Client: How does a small helical binder cover a greasy patch with charged residues along its rim? My target is an F-box domain-containing protein from Petrosaviidae, and my binder has 67 residues.

Target: MSVLPDEIWALILEMGTAFGRLTYRDLCALAIASRRLNRLARDPALWATLLALDFPAGRHEPHDKATSVKSLYRIRFERDKARQLAAARRAVLYAESRVAASRKRLEELESSLAREGKRLKAAVSELADLERARTASVALNVWQPQVVRGRQKQIVEQCTVPVESRLGALKMEIKVCKQQIAIFNKAYNEEKKKLSEYNEALTSLKYHPLRSNFDSTIRHSNKQKRLKQSSDLKYGDGPVEQERVESLPNKSI

Starting binder: SLEYLLRQLEIALEIVREFRREVEEELRRNPGDEELKEIVRALKKLEFVIMDLIEIVREEIEEERRS

Predicted starting complex, target first:
């Protein structure tokens, strides 16, 4: 206690509270922990600072350079906060870009499926028509055999070869169309799952941008759950910096 | 003077670190104590405030020496 002047501790507490590093809850905890800090934390000026947050701390001059240090601390804190906010905005823009790209890919897959579906339907219809015509031709040969003579038989066989070749080509085309449709359906379902995941990530960032930054900085999962339980009792400040980048569209990657 | 302020802040940082370690030891003996958890969290935040002040004062001293 006698090792350091009260002015040094008062400076530390004032700077921490003025720029939001120390909350009212933190001051209460420090007051419980130490009789000296309890006395200093009772200072009405610190509580006024917490309520106002725009307090000019220049009136407290515990040392010749304390006011200048407060100004430099404010500048650094504001720069760091702006950096964190810029990072949060970039994260939202990136997530929005991923959602937009995924939606565009789904639209492209839908268009490809529709195109292959039309090709398949046309090929199946043409195959059915060609098989009916072939069946009618065979029935004609059975019913009117005098139409099929030696030299004319050669001509009919030549016509049959082109029909069989076209039948084979249509069957191959149908097989290829079915394979392409299966590939596109698989890709569609996979992309639909990705879109759902991307939308969840975007929703989390938009509604909890500050919490998301804290979790990323602290690197410990489940801090949100512990913080939620304790902060719900207090209804302290907290989720103030929500929802400010909703309007920005995707950016081209 | 800025050198005096820097020395006082360095001493304050060590005092807070020692106190945090003591509270953390007590928390290990009583891991369910929510009050001790809040005190440790508050002390860690206090350490960051002091470290930022030290860095600012060190840079200000260096700027005065250059001019």
């Amino acid at each position: 206690m006698s090792v350091l002047p009260d002015e040094i501790w008062a400076l530390i507490l004032e700077m921490g509270t003025a720029f939001g590093r120390l909350t009212y809850r933190d001051l209460c905890a420090l007051a419980i922990a130490s009789r000296r800090l309890n006395r200093l934390a009772r200072d009405p000026a610190l509580w006024a600072t917490l309520l106002a947050l725009d307090f000019p701390a220049g009136r407290h001059e515990p040392h010749d350079k304390a006011t200048s240090v407060k100004s430099l601390y404010r500048i650094r804190f504001e720069r760091d906060k702006a950096r964190q906010l810029a990072a949060a905005r970039r994260a939202v823009l990136y997530a929005e870009s991923r959602v937009a790209a995924s939606r565009k890919r789904l639209e492209e897959l839908e268009s490809s499926l529709a195109r292959e579906g039309k090709r398949l339907k046309a090929a199946v219809s043409e195959l059915a028509d060609l098989e009916r015509a072939r069946t009618a031709s065979v029935a004609l040969n059975v019913w009117q055999p005098q139409v099929v003579r030696g030299r004319q038989k050669q001509i009919v066989e030549q016509c049959t070869v082109p029909v069989e070749s076209r039948l084979g080509a249509l069957k191959m085309e149908i097989k290829v169309c079915k394979q392409q449709i299966a590939i596109f359906n698989k890709a569609y379902n996979e992309e639909k799952k990705k879109l759902s995941e991307y939308n969840e990530a975007l929703t989390s960032l938009k509604y909890h941008p500050l919490r998301s930054n804290f979790d990323s900085t602290i690197r410990h999962s489940n801090k949100q759950k512990r913080l939620k339980q304790s902060s719900d009792l207090k209804y302290g400040d907290g989720p103030v910096e929500q929802e400010r980048v909703e309007s920005l569209p995707n950016k081209s990657i | 003077s800025l050198e005096y302020l820097l020395r006082q802040l360095e001493i304050a940082l060590e005092i807070v670190r020692e106190f945090r370690r003591e509270v953390e030891e007590e928390l290990r003996r009583n891991p369910g104590d929510e009050e001790l958890k809040e005190i440790v969290r508050a002390l860690k935040k206090l350490e960051f405030v002091i470290m930022d002040l030290i860095e600012i004062v060190r840079e200000e001293i260096e700027e005065e020496r250059r001019s």

Consultant: It has to bury nonpolar side chains while leaving charges paired or in water. Here, the binder's two helices cover the target's Leu4, Trp9, Ile12, Leu30 and Ala33, with salt bridges to its Arg21, Arg25 and Asp26. All structures and binding changes here come from computation, not measurement.

Client: What happens in the first round, with Y4R and I50F?

Consultant: The modelled interaction gets weaker. Originally, binder Tyr4 grazes target Pro5, and binder Ile50 rests on target Ile12. The variant has no reliable pose, so crowding by the new ring is only a guess. The starting design stays.

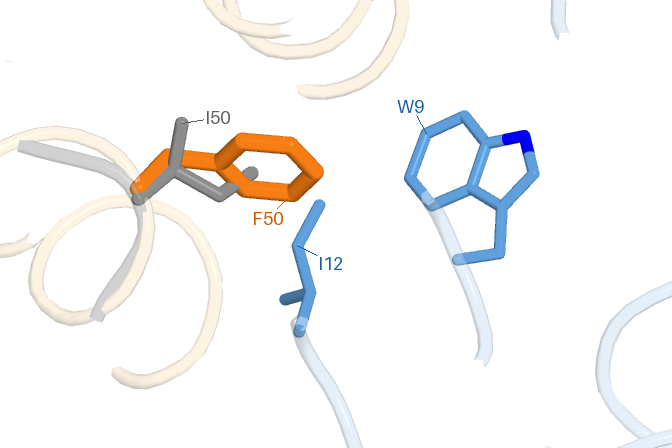
I50F near target Trp9 and Ile12, with the old side chain gray, the new one orange and target residues blue. Each close-up shows one of several predicted models, with close polar atoms joined by dashes; some don't hold up in repeat predictions, and the text doesn't count them.

Client: And E34W with L53M?

Consultant: Predicted affinity is higher, and both substitutions carry forward. On the binder's second helix, Met53 keeps leucine's contacts with target Ile12, Met15 and Tyr73 and adds Leu11 as the pose shifts. Flexible methionine may fit this greasy surface better. Binder position 34 has no steady contact either way, though the pairing prevents assigning credit.

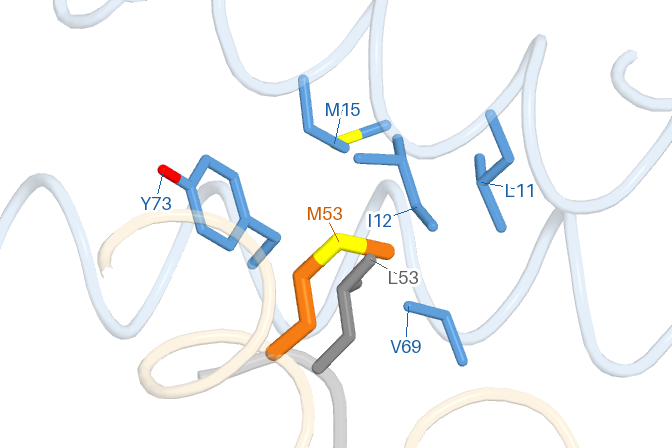
L53M with target Leu11, Ile12, Met15 and Tyr73.

Client: What does Q8N do on the first helix?

Consultant: Predicted affinity is about the same, so the best design so far stands. The binder's shorter amide still lies against target Leu4 and Ile8, suggesting either length serves.

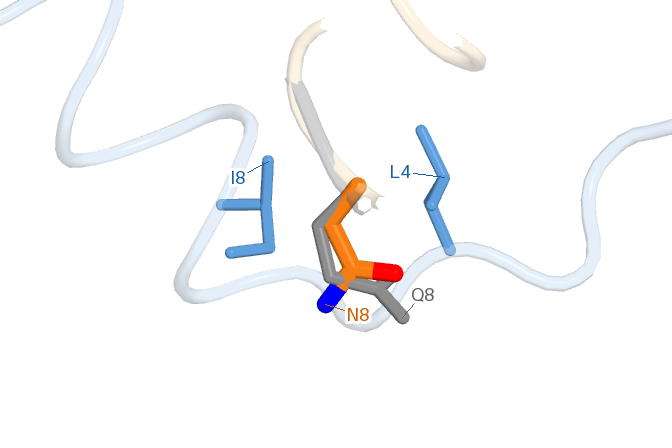
Q8N beside target Leu4 and Ile8.

Client: How about V49A on the second helix?

Consultant: It is a better predicted binder, and is kept. Binder Val49 touches target Gly16 and Arg21; alanine touches only Arg21. The pose shifts, bringing binder Phe48 onto Arg21 while binder Leu46 leaves target Ile12. A smaller side chain probably lets the helix settle more comfortably.

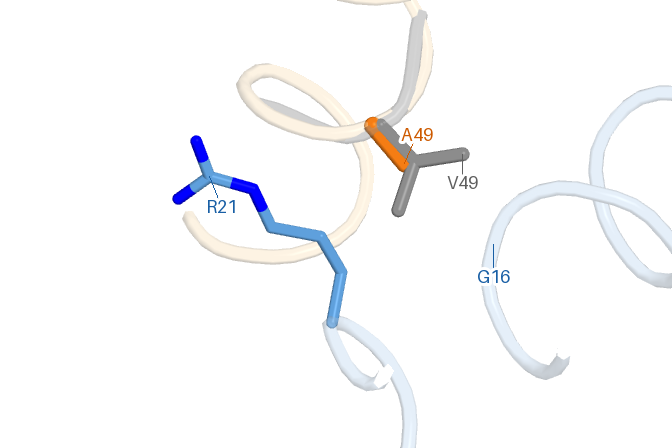
V49A with target Gly16 and Arg21.

Client: And L9F, on the first helix?

Consultant: The modelled interaction gets weaker, so leucine stays. Binder Leu9 sits on target Ile12, and phenylalanine also reaches Leu11. But the pose moves and binder Met53 loses Leu11, so the ring may displace useful packing despite small gains elsewhere.

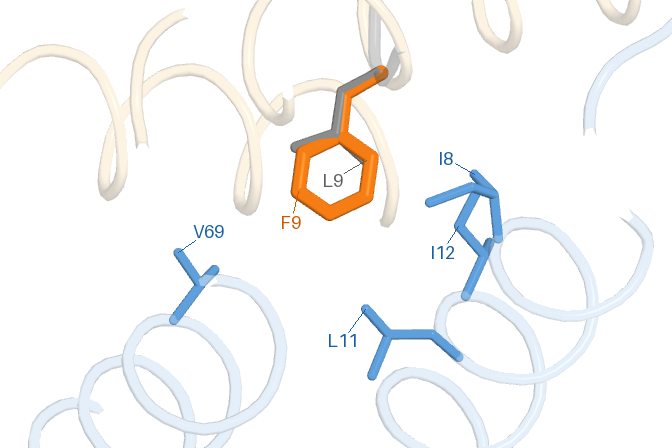
L9F among target Ile8, Leu11 and Ile12.

Client: What about N30D and E35D together?

Consultant: The modelled interaction gets stronger, making this the best design so far. Binder position 30, in the loop, has no steady contact before or after. Shortening binder Glu35 actually gives up a salt bridge to target Lys223. The contacts don't explain the gain.

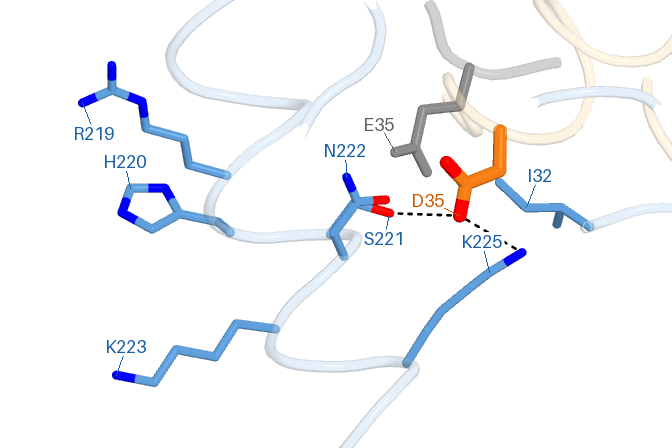
E35D near target Ile32 and Lys223.

Client: Next, I39R?

Consultant: Predicted affinity is much lower, so it is dropped. Isoleucine and arginine both meet target Ala33 from the binder's second helix, but the pose shifts. A methyl group offers no partner for a charge, so partly burying arginine is probably costly.

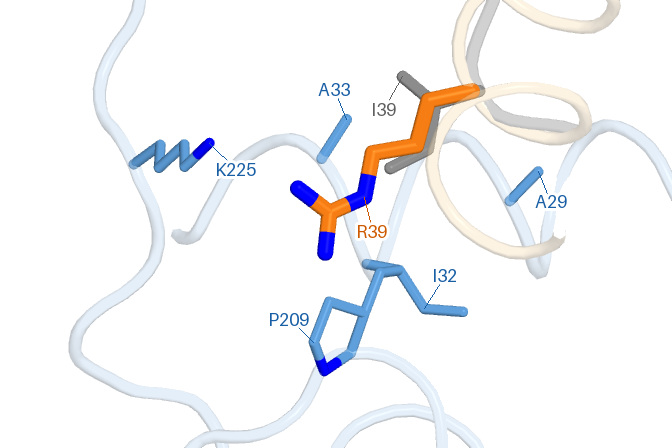
I39R near target Ala29, Ile32 and Ala33.

Client: Does F48Y change anything?

Consultant: The modelled interaction is essentially unchanged, and phenylalanine stays. Either binder ring lies against target Arg21, a common pairing for arginine, and the hydroxyl adds no evident contact.

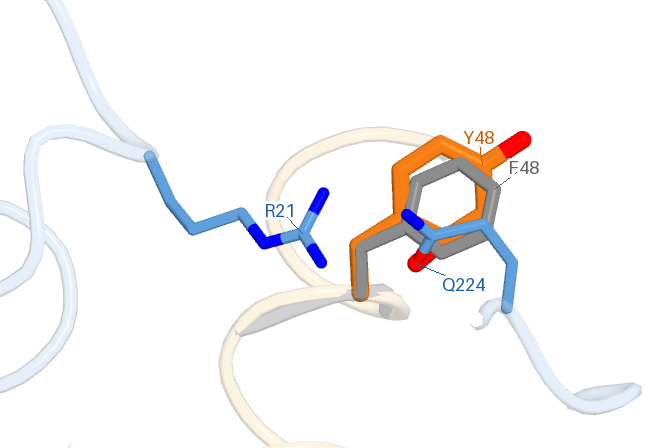
F48Y beside target Arg21.

Client: And F48L, paired with D35S?

Consultant: That is a poorer predicted binder, and is set aside. Binder position 35 has no steady contact with either residue. Binder Leu48 still touches target Arg21, but may suit its flat, charged end less well than a ring. Either substitution could be responsible.

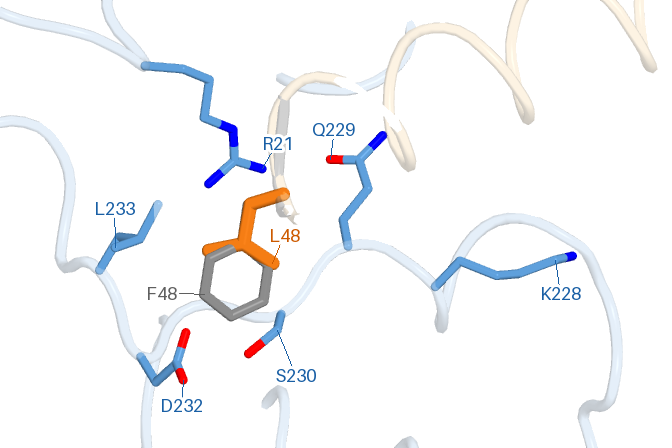
F48L with target Arg21.

Client: What comes of D33G and D52Y?

Consultant: The modelled interaction gets far weaker, so neither is kept. Binder Asp52 trades its salt bridge with target Arg21 for tyrosine packing on Arg21 and the target's Phe19, and binder Phe48 loses Arg21. The missing charge pair is the likely cost, though glycine could also loosen the binder's loop, where position 33 makes no steady contact.

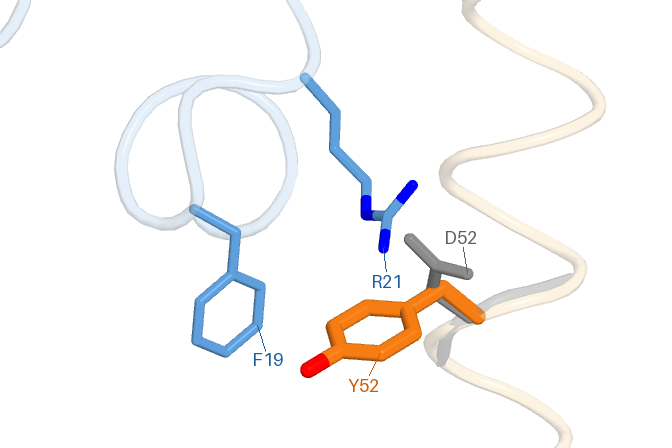
D52Y with target Phe19 and Arg21.

Client: How do F19Y and A42V fare?

Consultant: Predicted affinity is lower, and both are dropped. The binder's Phe19 rests on target Ala33; tyrosine adds backbone hydrogen bonds to Ala33 and Tyr235, plus further packing. Binder Val42 keeps alanine's contacts with target Asp26 and Leu30, but binder Leu43 and Leu46 both lose Leu30. Either larger side chain may lever the helix away.

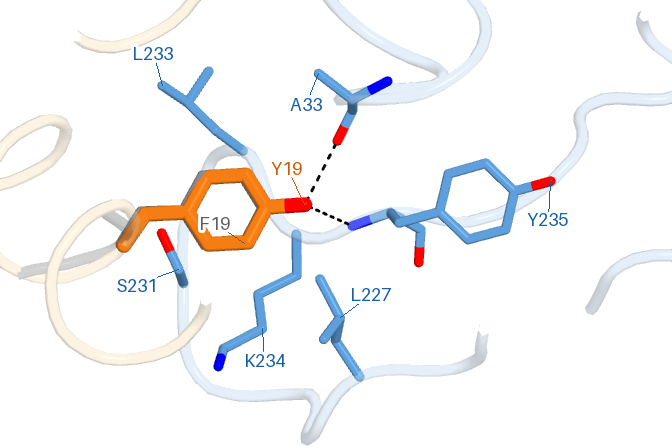
F19Y with target Ala33, Leu227, Leu233, Lys234 and Tyr235.

Client: What about D35P with L43E?

Consultant: This pair gives a poorer predicted binder and is discarded. Binder Leu43 packs against target Leu30, which glutamate scarcely reaches; a carboxylate is a poor match for leucine. Binder position 35 still makes no steady contact, but proline could disturb its helix.

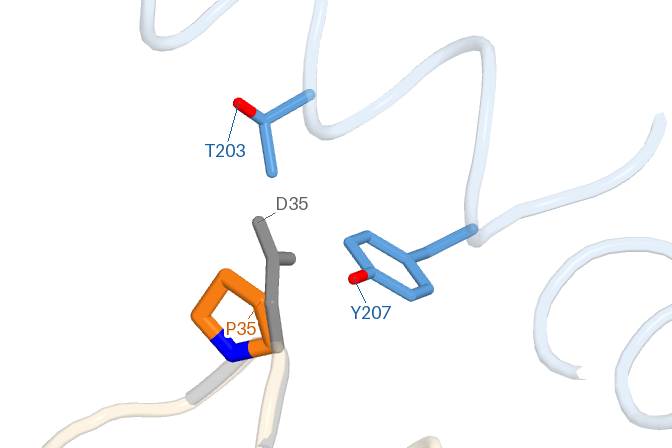
D35P near target Thr203 and Tyr207.

Client: And reversing an earlier substitution with W34E?

Consultant: Predicted affinity hardly moves, so tryptophan stays. In the best design so far, binder Trp34 touches target Thr217. Glutamate loses that, and binder Arg41 loses its salt bridge to target Asp26, while binder Ile39 gains target Ala29. Tryptophan looks dispensable, hinting that Met53 drove their shared gain.

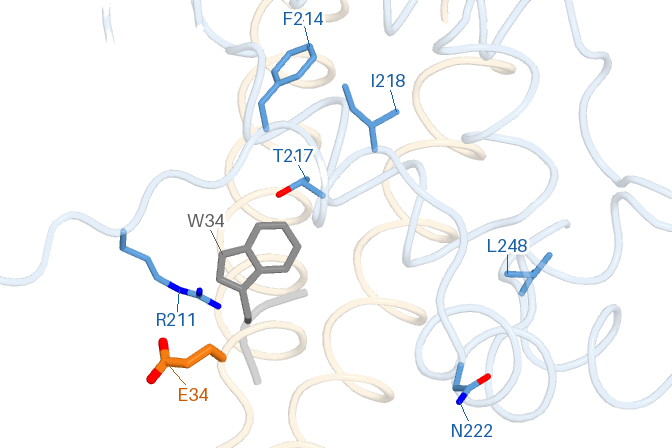
W34E near target Phe214, Thr217 and Ile218.

Client: What do D35N and L43I do?

Consultant: The modelled interaction gets weaker, and neither carries forward. Binder Asn35, like aspartate, has no steady partner. Binder Ile43 only brushes target Leu30, which leucine covers. Isoleucine is just as greasy but branches nearer the backbone, so shape may matter.

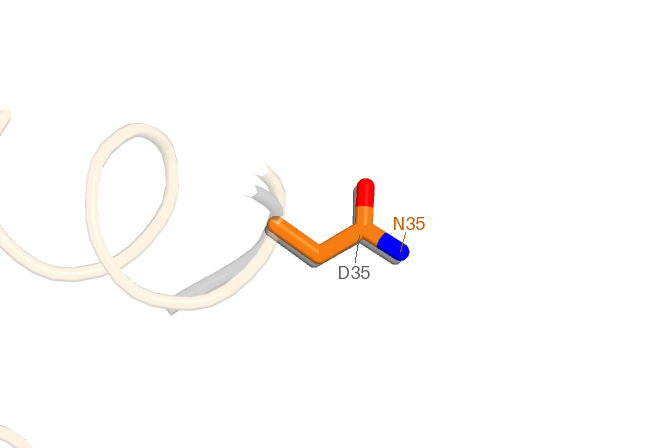
D35N, with no target residue close enough to draw.

Client: And I11L, on the first helix?

Consultant: It is an equally good predicted binder, near enough, so isoleucine remains. Binder Leu11 keeps isoleucine's contact with target Leu4 and adds Val3. This spot seems to accept either branching pattern.

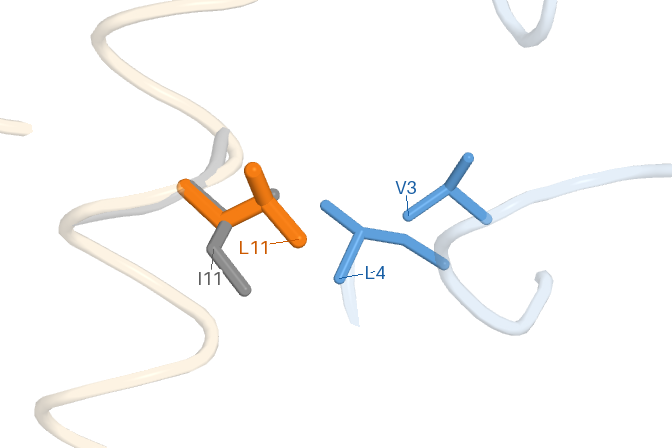
I11L beside target Val3 and Leu4.

Client: How does F19W do with L43I?

Consultant: Predicted affinity is lower, so both are left out. Binder Trp19 spreads beyond phenylalanine's contact with target Ala33 to Leu30, Ser34 and Leu37. Yet binder Ile43 again nearly loses Leu30, and binder Ile56 leaves the target's Phe19. The larger ring may not compensate, though its own effect is not isolated.

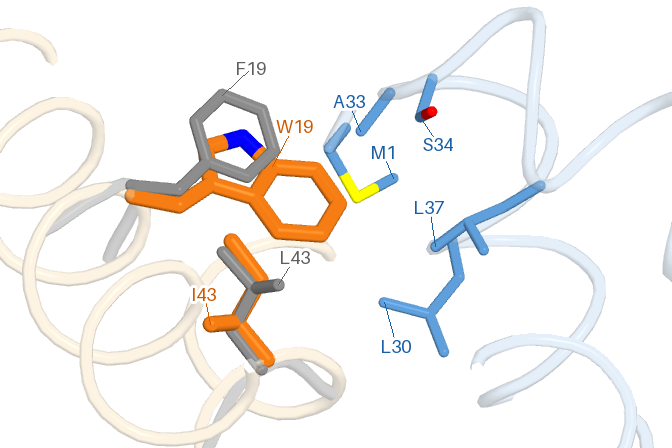
F19W and L43I with target Leu30, Ala33, Ser34 and Leu37.

Client: And A12Y with L43I?

Consultant: That makes a much poorer predicted binder, and is not kept. Binder Ala12 sits against target Trp9, whereas tyrosine lies on Leu4 and Ile8. Binder Gln8 loses those two, binder Leu9 loses target Ile12, and binder Ile43 hardly meets target Leu30. The drop exceeds those of the other L43I pairs, suggesting that tyrosine has no room beside Trp9.

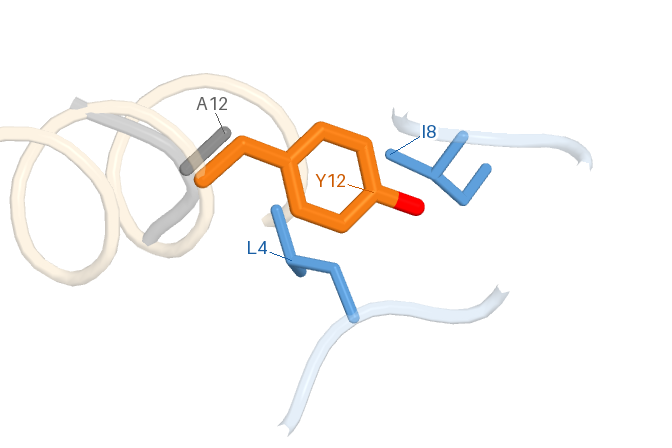
A12Y near target Leu4 and Ile8.

Client: Which design comes out best overall?

Consultant: The one carrying N30D, E34W, E35D, V49A and L53M. It is a far better predicted binder than the start, with a confidently modelled interface.

Final binder: SLEYLLRQLEIALEIVREFRREVEEELRRDPGDWDLKEIVRALKKLEFAIMDMIEIVREEIEEERRS

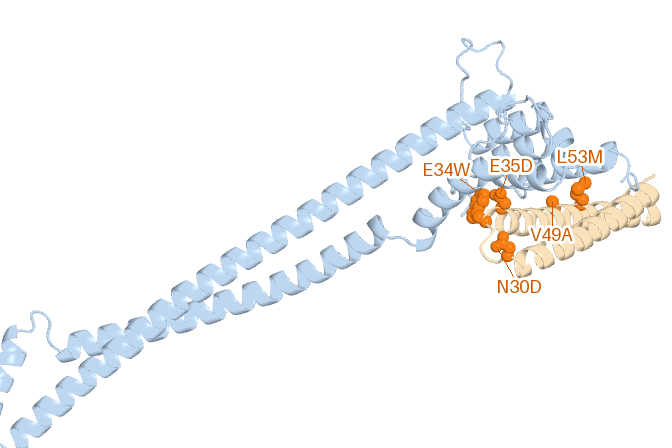
The final complex, with the target pale blue, the binder pale orange and side chains differing from the start as orange spheres.

Client: So what does this target want from a binder?

Consultant: The predictions favor closely fitted nonpolar side chains. On the binder's first helix, that means Leu9 against target Ile12, isoleucine or leucine at 11 against target Leu4, and small Ala12 with Ile15 and Val16 around target Trp9. Binder Phe19 and Ile39 cover target Ala33. Binder Ala42, Leu43 and Leu46 cover target Leu30, while binder Ile50 and Met53 meet target Ile12.

Around target Arg21, they favor a binder with an aromatic ring at 48, alanine at 49 and aspartate at 52. The binder's Glu38 pairs with target Arg25, and its Arg41 and Lys45 with target Asp26, though those three are never varied.

The predictions argue against arginine at binder position 39 and phenylalanine at 9. Less certainly, because these come from paired substitutions, they disfavor bulk at 12, replacing Leu43 and giving up Asp52. Extra contacts often accompany lower predicted affinity when they displace existing ones.